Client: The target is a lipocalin-like domain-containing protein from Mucilaginibacter.

Target sequence: MKNPLVYFLLFLLLLVYGCSGNKSNNPNPTALAPVGTFNGHFEVIHHRSVSIDSASANITLEMQAATGYKITGDTATVHEGSYGGFIVYQANNTIYFQDHDTYLAAGAAAKVHLNGLYSYSYDGTTLQIGYHSYLDTLVLKYNLKKVN

Starting binder: SEEEYYKELFERLHEEALEEIRERKGLEGVAVEDLDPNDLLLIEVEMKKNPEMFEFLARRRAAQ

Predicted starting complex, target first:
């Protein structure tokens, strides 16, 4: 009764996971998996049709493997106090953040959510998280330091 | 080539996701570059519902 093609496709996806690499010419060395509390600077750059808009805030990002992520700090005007689940893909140096709010309110007073697939680098101290939408219409940057 | 395949898949899925978000949010008259940042974030989430595209986007992000 089960469709063997579906299982084959799922198996192929698992093989992609298993191809994480210490390949000799990797231009982006595999980053550590970030866990802990990180504090620093968030910036949004939005290339609109007739303007380039930018804003920034200092925020705190908590990341716990068992309980998920949470944004705190300055969430008054620019960045939303997002929280939810996350998955680190160390082989690809990416993190997928799943905000608990699936609608993501928009408009002039809306605050930016941490949601979706982001690139990251992390060396145990400095955590950088980046997002570039298609054609760089939206660029998000997090430059954070682990707080201990 | 494989790169051309994924580029064409990306562009098709992006257009479909854009139309889905415009319809869901009532934004049919809004240029894509003028969509709110949160709506732009949702477009990529819609594209990642395709498993083949999710893997491609994860690799592309790593190359940035």
């Amino acid at each position: 009764m089960k469709n063997p093609l579906v299982y084959f496709l799922l198996f192929l996806l698992l093989l992609v996971y298993g191809c994480s690499g210490n390949k000799s010419n990797n231009p982006n060395p595999t980053a550590l998996a970030p866990v802990g509390t990180f504090n620093g600077h968030f910036e949004v750059i939005h290339h609109r049709s007739v303007s380039i808009d930018s804003a920034s805030a200092n925020i705190t990002l908590e990341m716990q493997a068992a309980t998920g992520y949470k944004i705190t700090g300055d969430t008054a005007t620019v960045h939303e106090g997002s929280y939810g689940g996350f998955i680190v893909y160390q082989a690809n140096n990416t993190i997928y953040f799943q905000d608990h709010d699936t609608y993501l309110a928009a408009g002039a007073a809306a605050k930016v959510h941490l949601n979706g697939l982001y690139s990251y680098s992390y060396d145990g101290t400095t955590l950088q998280i980046g997002y570039h939408s298609y054609l760089d219409t939206l660029v998000l940057k997090y430059n954070l330091k682990k707080v201990n | 080539s494989e790169e051309e395949y994924y580029k064409e898949l990306f562009e098709r899925l992006h257009e479909e996701a854009l139309e889905e978000i415009r319809e869901r949010k009532g934004l049919e008259g809004v240029a894509v570059e003028d969509l709110d940042p949160n709506d732009l974030l949702l477009i990529e989430v819609e594209m990642k519902k395709n498993p083949e595209m999710f893997e491609f986007l994860a690799r592309r992000r790593a190359a940035q």

Consultant: Every structure and binding effect here is a computed prediction, not a measurement.

Client: The first candidate makes the binder swaps K25L, L41H, F54S and R60L. K25 hydrogen-bonds to the backbone of target Y103 and L104, L41 rests on target Y131 and L138, F54 meets target Y89, and R60 grazes target H132. What happens?

Consultant: Predicted affinity decreases sharply, and no reliable pose emerges. Polar histidine may suit the hydrophobic patch poorly, though any of the four swaps could contribute.

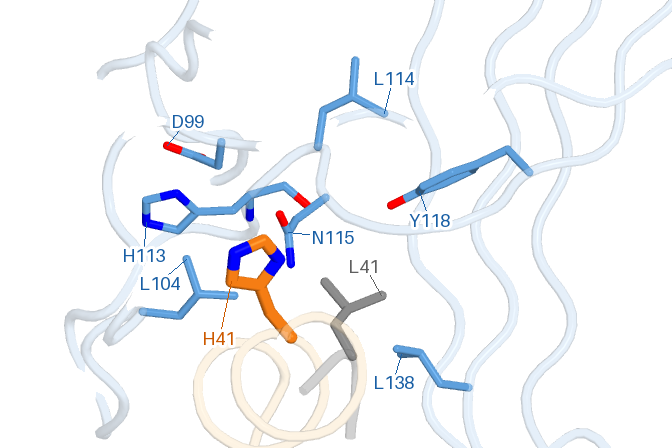
L41H overlaid on the earlier pose, with the old side chain gray, the new one orange and target residues, including H113, N115 and L138, blue. Throughout, dashed lines are the polar contacts of just the one model drawn; only those that persist from model to model count as bonds in the text.

Client: What about E33Y? This binder loop residue lies against target R48 and S49, and its backbone hydrogen-bonds to target H46.

Consultant: Predicted affinity decreases. Tyrosine touches target S49 and T137, but the H46 bond disappears, as does the salt bridge from binder D34 to target R48. The bulky ring probably displaces the loop.

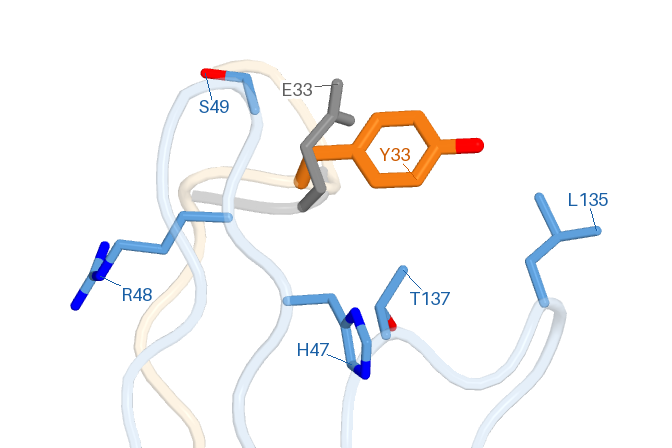
E33Y beside target R48, S49 and T137.

Client: And P37M with A62N? In binder helix 2, P37 nestles against target H46, V112 and L138. In helix 3, A62 touches target N92 and bonds through its backbone to target N28.

Consultant: There is a large decrease in predicted affinity, with no dependable pose. Losing the compact, rigid proline may disturb the start of helix 2, but that swap isn't isolated.

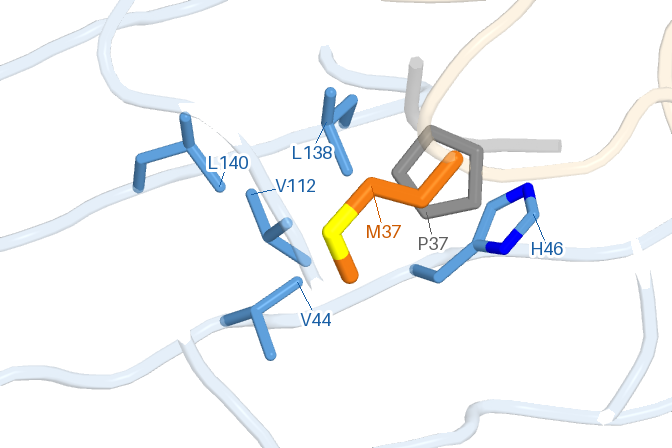
P37M overlaid on the earlier pose near target H46, V112 and L138.

Client: Next come D34E, D39R, L40K and R61H. On the target, D34 bonds to R48 and S49, D39 skims L104 and A106, and L40 contacts H46, T137 and L138. Binder R61 lies along target L117, Y118, S119 and Y131, bonding to the L117 and H132 backbones.

Consultant: Predicted affinity decreases steeply, and the binder's placement becomes uncertain. Putting a charge where leucine meets target L138 is one plausible cause among several.

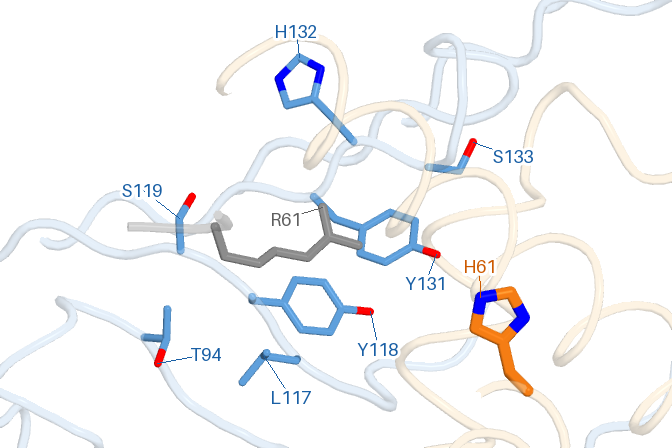
R61H overlaid on the earlier pose near target L117, Y131 and H132.

Client: How do D36E and A58M fare? Loop residue D36 touches target A106 and bonds to the G107 backbone, while A58 in helix 3 hardly reaches target N92, T94 and L117.

Consultant: Predicted affinity increases, making this the running best. Binder E36 forms a salt bridge with target R48, and M58 settles against target Y89, N92 and L117. Both longer side chains seem to span gaps, so either could be responsible.

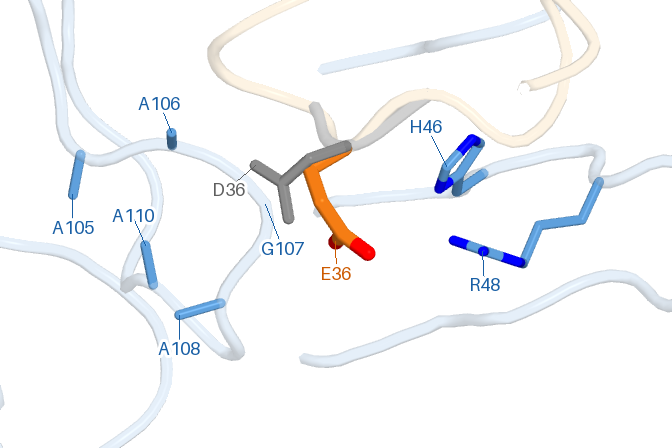
D36E with target R48, A106 and G107.

Client: On top of those, take E19R, L27V, L41I and V45I. The first two positions have no lasting target contact. In helix 2, L41 meets target Y131, L138 and L140, while V45 brushes target Y96, N115 and G116.

Consultant: All four carry forward, because predicted affinity increases. Binder I41 contacts target N115, Y131 and L138, and I45 sits against target N115 and G116. A closer hydrophobic fit may explain the gain, which comes despite the loss of binder E36's salt bridge.

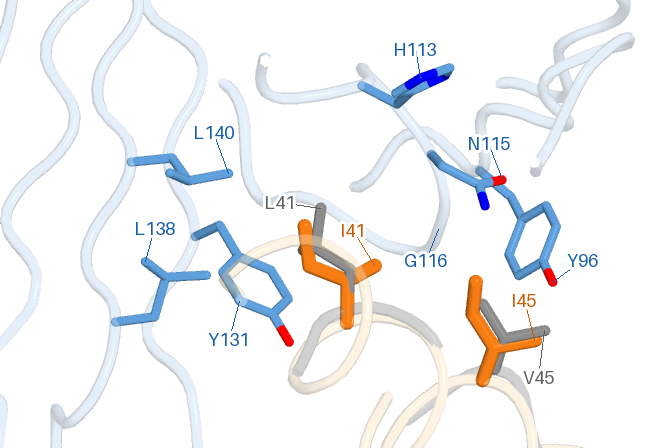
L41I and V45I with target N115, G116, Y131 and L138.

Client: What of F10Y, N38M, E44Q and F54R? F10 touches target Y134, and F54 target Y89. N38 hydrogen-bonds to the backbone of target K111 and H113, and E44 to target Y131 and the Y134 backbone.

Consultant: Predicted affinity decreases greatly. The pose moves, binder M38 and Q44 lack those hydrogen bonds, and R54 finds no stable partner. Methionine's side chain cannot replace asparagine's amide, which is probably part of the cost.

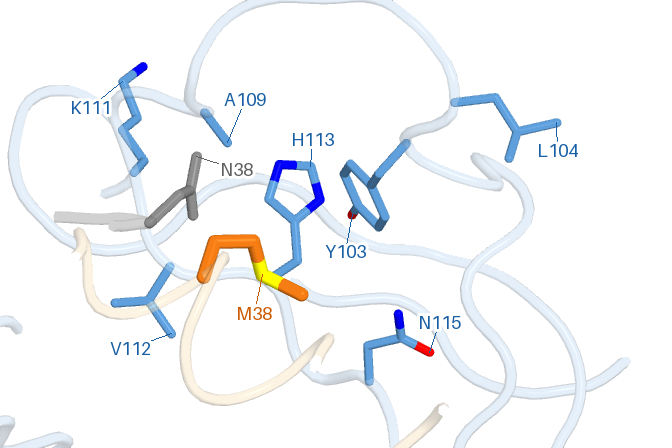
N38M with target A109, K111 and H113.

Client: Suppose the only swap is I45G, where isoleucine rests on target N115 and G116.

Consultant: That decreases predicted affinity. Glycine keeps no steady contact, suggesting that the side chain's bulk matters. It may also loosen helix 2.

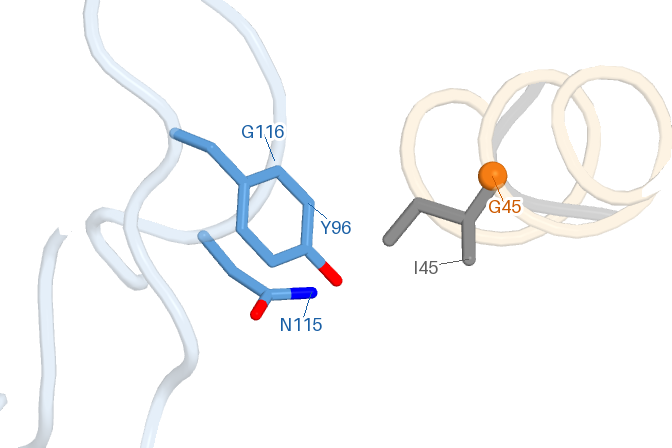
I45G with target Y96, N115 and G116.

Client: Consider D34N, L40W, K48N and R61N. D34 bonds to target R48 and S49, and L40 meets target H46, T137 and L138. K48 and R61 both touch target L117, with R61 also reaching T94.

Consultant: Predicted affinity decreases sharply. In a shifted pose, binder N34 keeps the hydrogen bonds but loses the salt bridge, and both other asparagines draw back from target L117. Binder W40 reaches target S133, while I41 leaves target Y131 and L138. Lost charge and added bulk may both hurt.

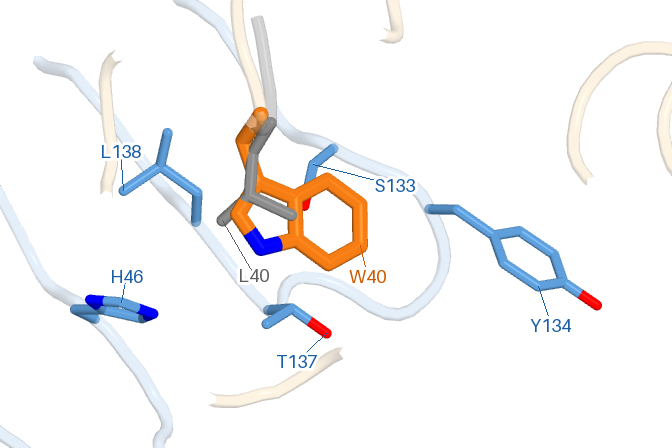
L40W with target H46, S133, T137 and L138.

Client: What about D34A with A63L? D34 has that salt bridge to target R48 and hydrogen bonds to R48 and S49, whereas A63 in helix 3 only grazes target P27.

Consultant: The decrease in predicted affinity is large. Neither new residue holds a contact, the binder shifts, and its residues 33 and 35 lose their backbone bonds to target H46. Aspartate probably anchors the whole loop, although it isn't changed alone.

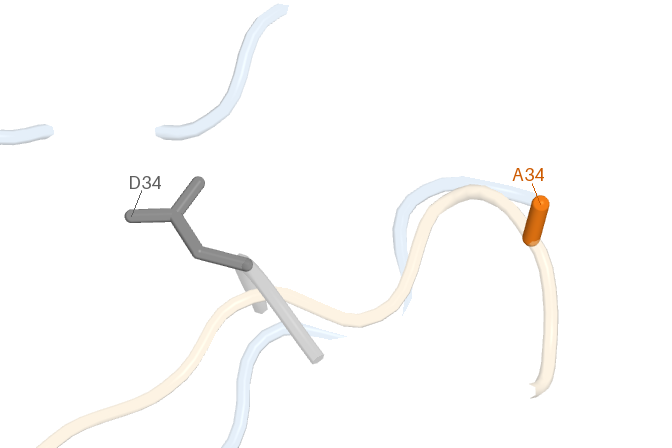
D34A, with the old binder laid onto the new pose and no target residue near enough to draw.

Client: And L40W by itself, replacing the leucine against target H46, T137 and L138?

Consultant: Predicted affinity decreases steeply. Tryptophan meets target S133 and T137, while binder I41 loses target L138 and binder N38 stops resting on target H113. The ring seems too large for this site and disrupts its neighbors.

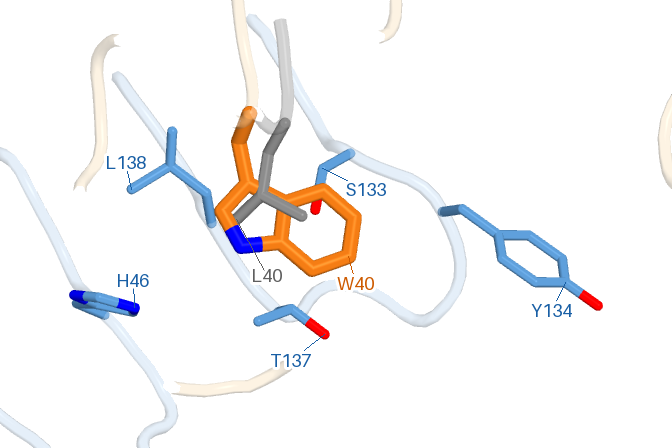
L40W alone, with target H46, S133, T137 and L138.

Client: Another candidate has L35F, I41K, E44A and R61K. L35's backbone bonds to target H46, I41 contacts target N115, Y131 and L138, E44 bonds to target Y131 and Y134, and R61 touches target T94 and L117.

Consultant: Here predicted affinity decreases greatly, with no trustworthy pose to inspect. Lysine in the hydrophobic site at 41 and the removal of glutamate's hydrogen bonds are both reasonable suspects.

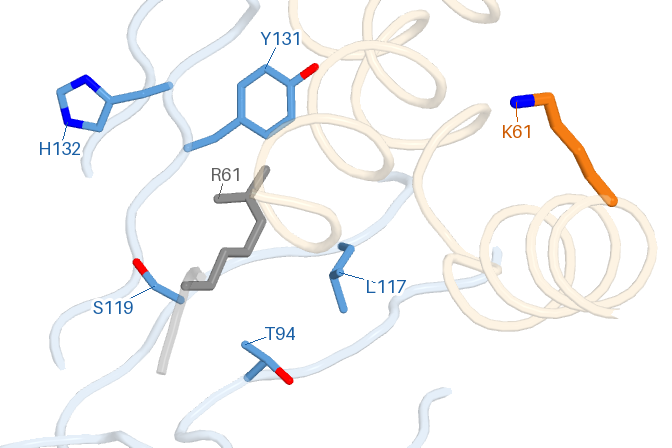
R61K overlaid on the earlier pose near target T94, L117 and Y131.

Client: How does K48M do? That lysine in helix 2 leans on target L117.

Consultant: It increases predicted affinity and joins the running best. Methionine keeps target L117 and adds Y96, while binder N38 gains target V112. An uncharged, flexible chain likely suits this aromatic and aliphatic surface better.

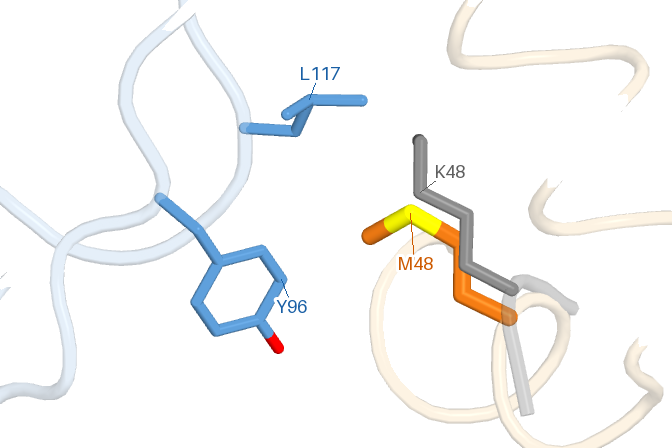
K48M with target Y96 and L117.

Client: Then R61H with A62G? R61 now spans target T94, L117, Y118, S119 and Y131 and bonds to the L117 and H132 backbones. A62 touches target N92.

Consultant: Predicted affinity is about unchanged, so neither is kept. Histidine retains target L117 and Y131 without the hydrogen bonds, and glycine scarcely reaches the target. The contacts don't explain why these losses cost so little.

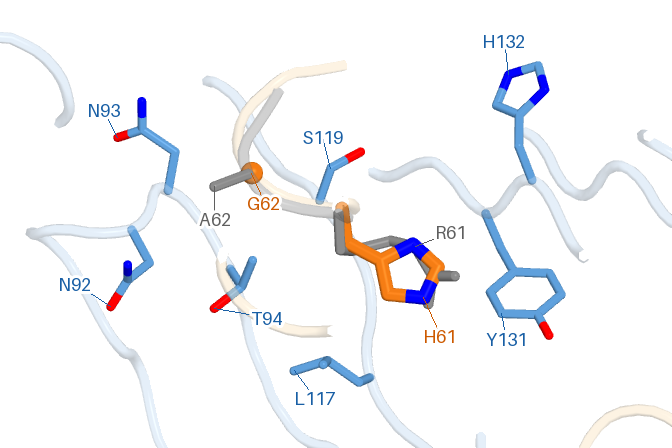
R61H and A62G with target N92, L117, Y131 and H132.

Client: What happens with E33A and R59A? E33 lies against target R48 and S49, its backbone bonded to H46, and R59 in helix 3 touches target N25.

Consultant: Predicted affinity holds roughly steady, and the running best stands. Binder A59 only brushes target N25, but A33 keeps target R48 and the H46 bond. That bond uses the binder's backbone, so glutamate appears dispensable.

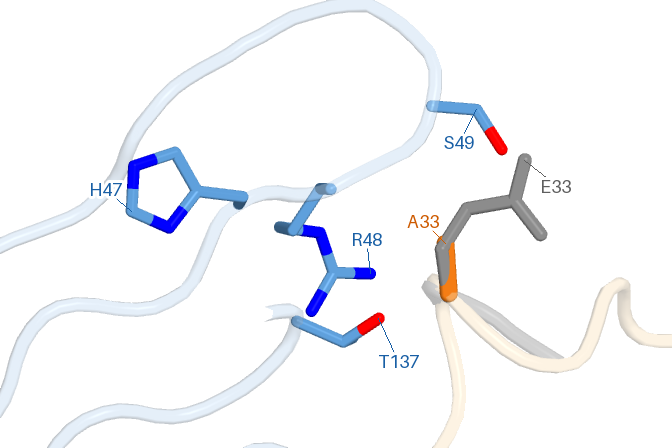
E33A with target R48 and S49.

Client: And E33Q, starting from those same contacts?

Consultant: Predicted affinity stays about level, so glutamate remains. Glutamine touches target S49 and preserves the H46 bond. Alanine and glutamine both keep that bond while tyrosine loses it, suggesting that loop position matters more than charge here.

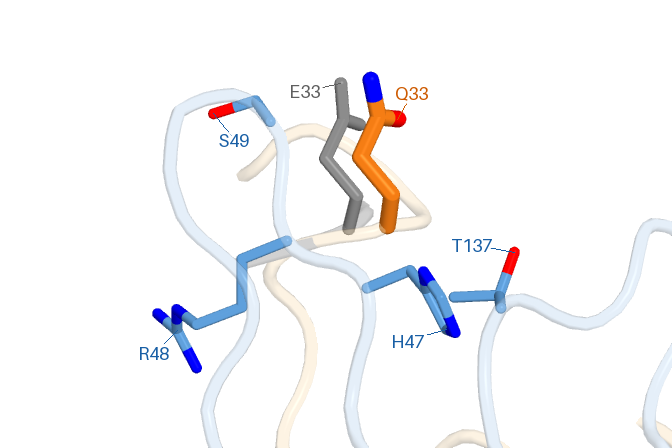
E33Q with target R48, S49 and T137.

Client: Take I41F, R59Y, R61Q and Q64V. I41 contacts target N115, Y131 and L138, R59 meets target N25, and R61 covers the patch around target L117. Both R61 and the terminal Q64 bond to target H132's backbone.

Consultant: A large decrease in predicted affinity follows, without a credible pose. Phenylalanine may crowd the site that isoleucine fits, but the other swaps cloud that reading.

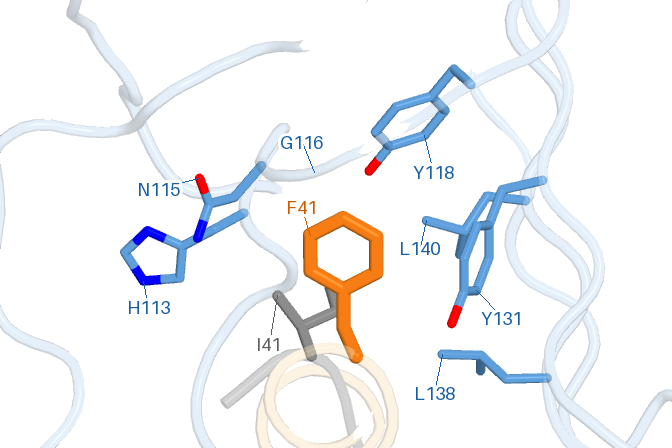
I41F with target N115, Y131 and L138.

Client: What about E44L with A63Y? E44 lies against target Y131 and hydrogen-bonds to it, while A63 has no consistent contact.

Consultant: Predicted affinity decreases sharply, and the binder has no well-defined placement. Leucine cannot accept tyrosine's hydrogen bond, a plausible cause, though the new ring at binder position 63 could also interfere.

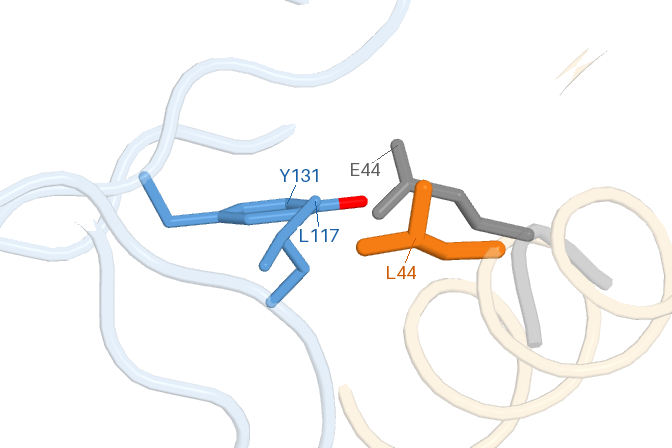
E44L overlaid on the earlier pose near target L117 and Y131.

Client: Which design is best overall?

Consultant: The one carrying E19R, L27V, D36E, L41I, V45I, K48M and A58M. Its predicted affinity increases greatly over the start, and its interface is modeled with confidence.

Final binder: SEEEYYKELFERLHEEALREIRERKGVEGVAVEDLEPNDLILIEIEMMKNPEMFEFLMRRRAAQ

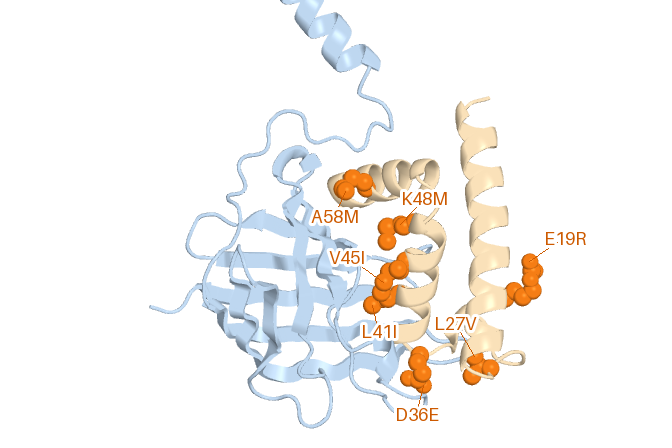
The final complex, with the target pale blue, the binder pale orange and side chains that differ from the start as orange spheres.

Client: So what does this target want from a binder?

Consultant: The predictions favor medium-sized hydrophobic side chains along helix 2: L40 against target H46 and L138, I41 against target Y131 and L138, I45 against target N115 and G116, and M48 against target Y96 and L117. From helix 3, binder F54 and M58 extend that surface over target Y89. Single swaps support the choices at 40, 45 and 48, while the others rest on combined changes.

They also favor keeping binder P37 and three polar anchors: D34 for target R48 and S49, N38 for the target backbone at K111 and H113, and E44 for target Y131. That evidence likewise comes from grouped swaps. Binder position 33 tolerates alanine or glutamine, and 59, 61 and 62 show some latitude.

The predictions argue against tryptophan at 40, tyrosine at 33 and glycine at 45. With less certainty, they also discourage charged or aromatic residues at 41 and replacing the polar anchors.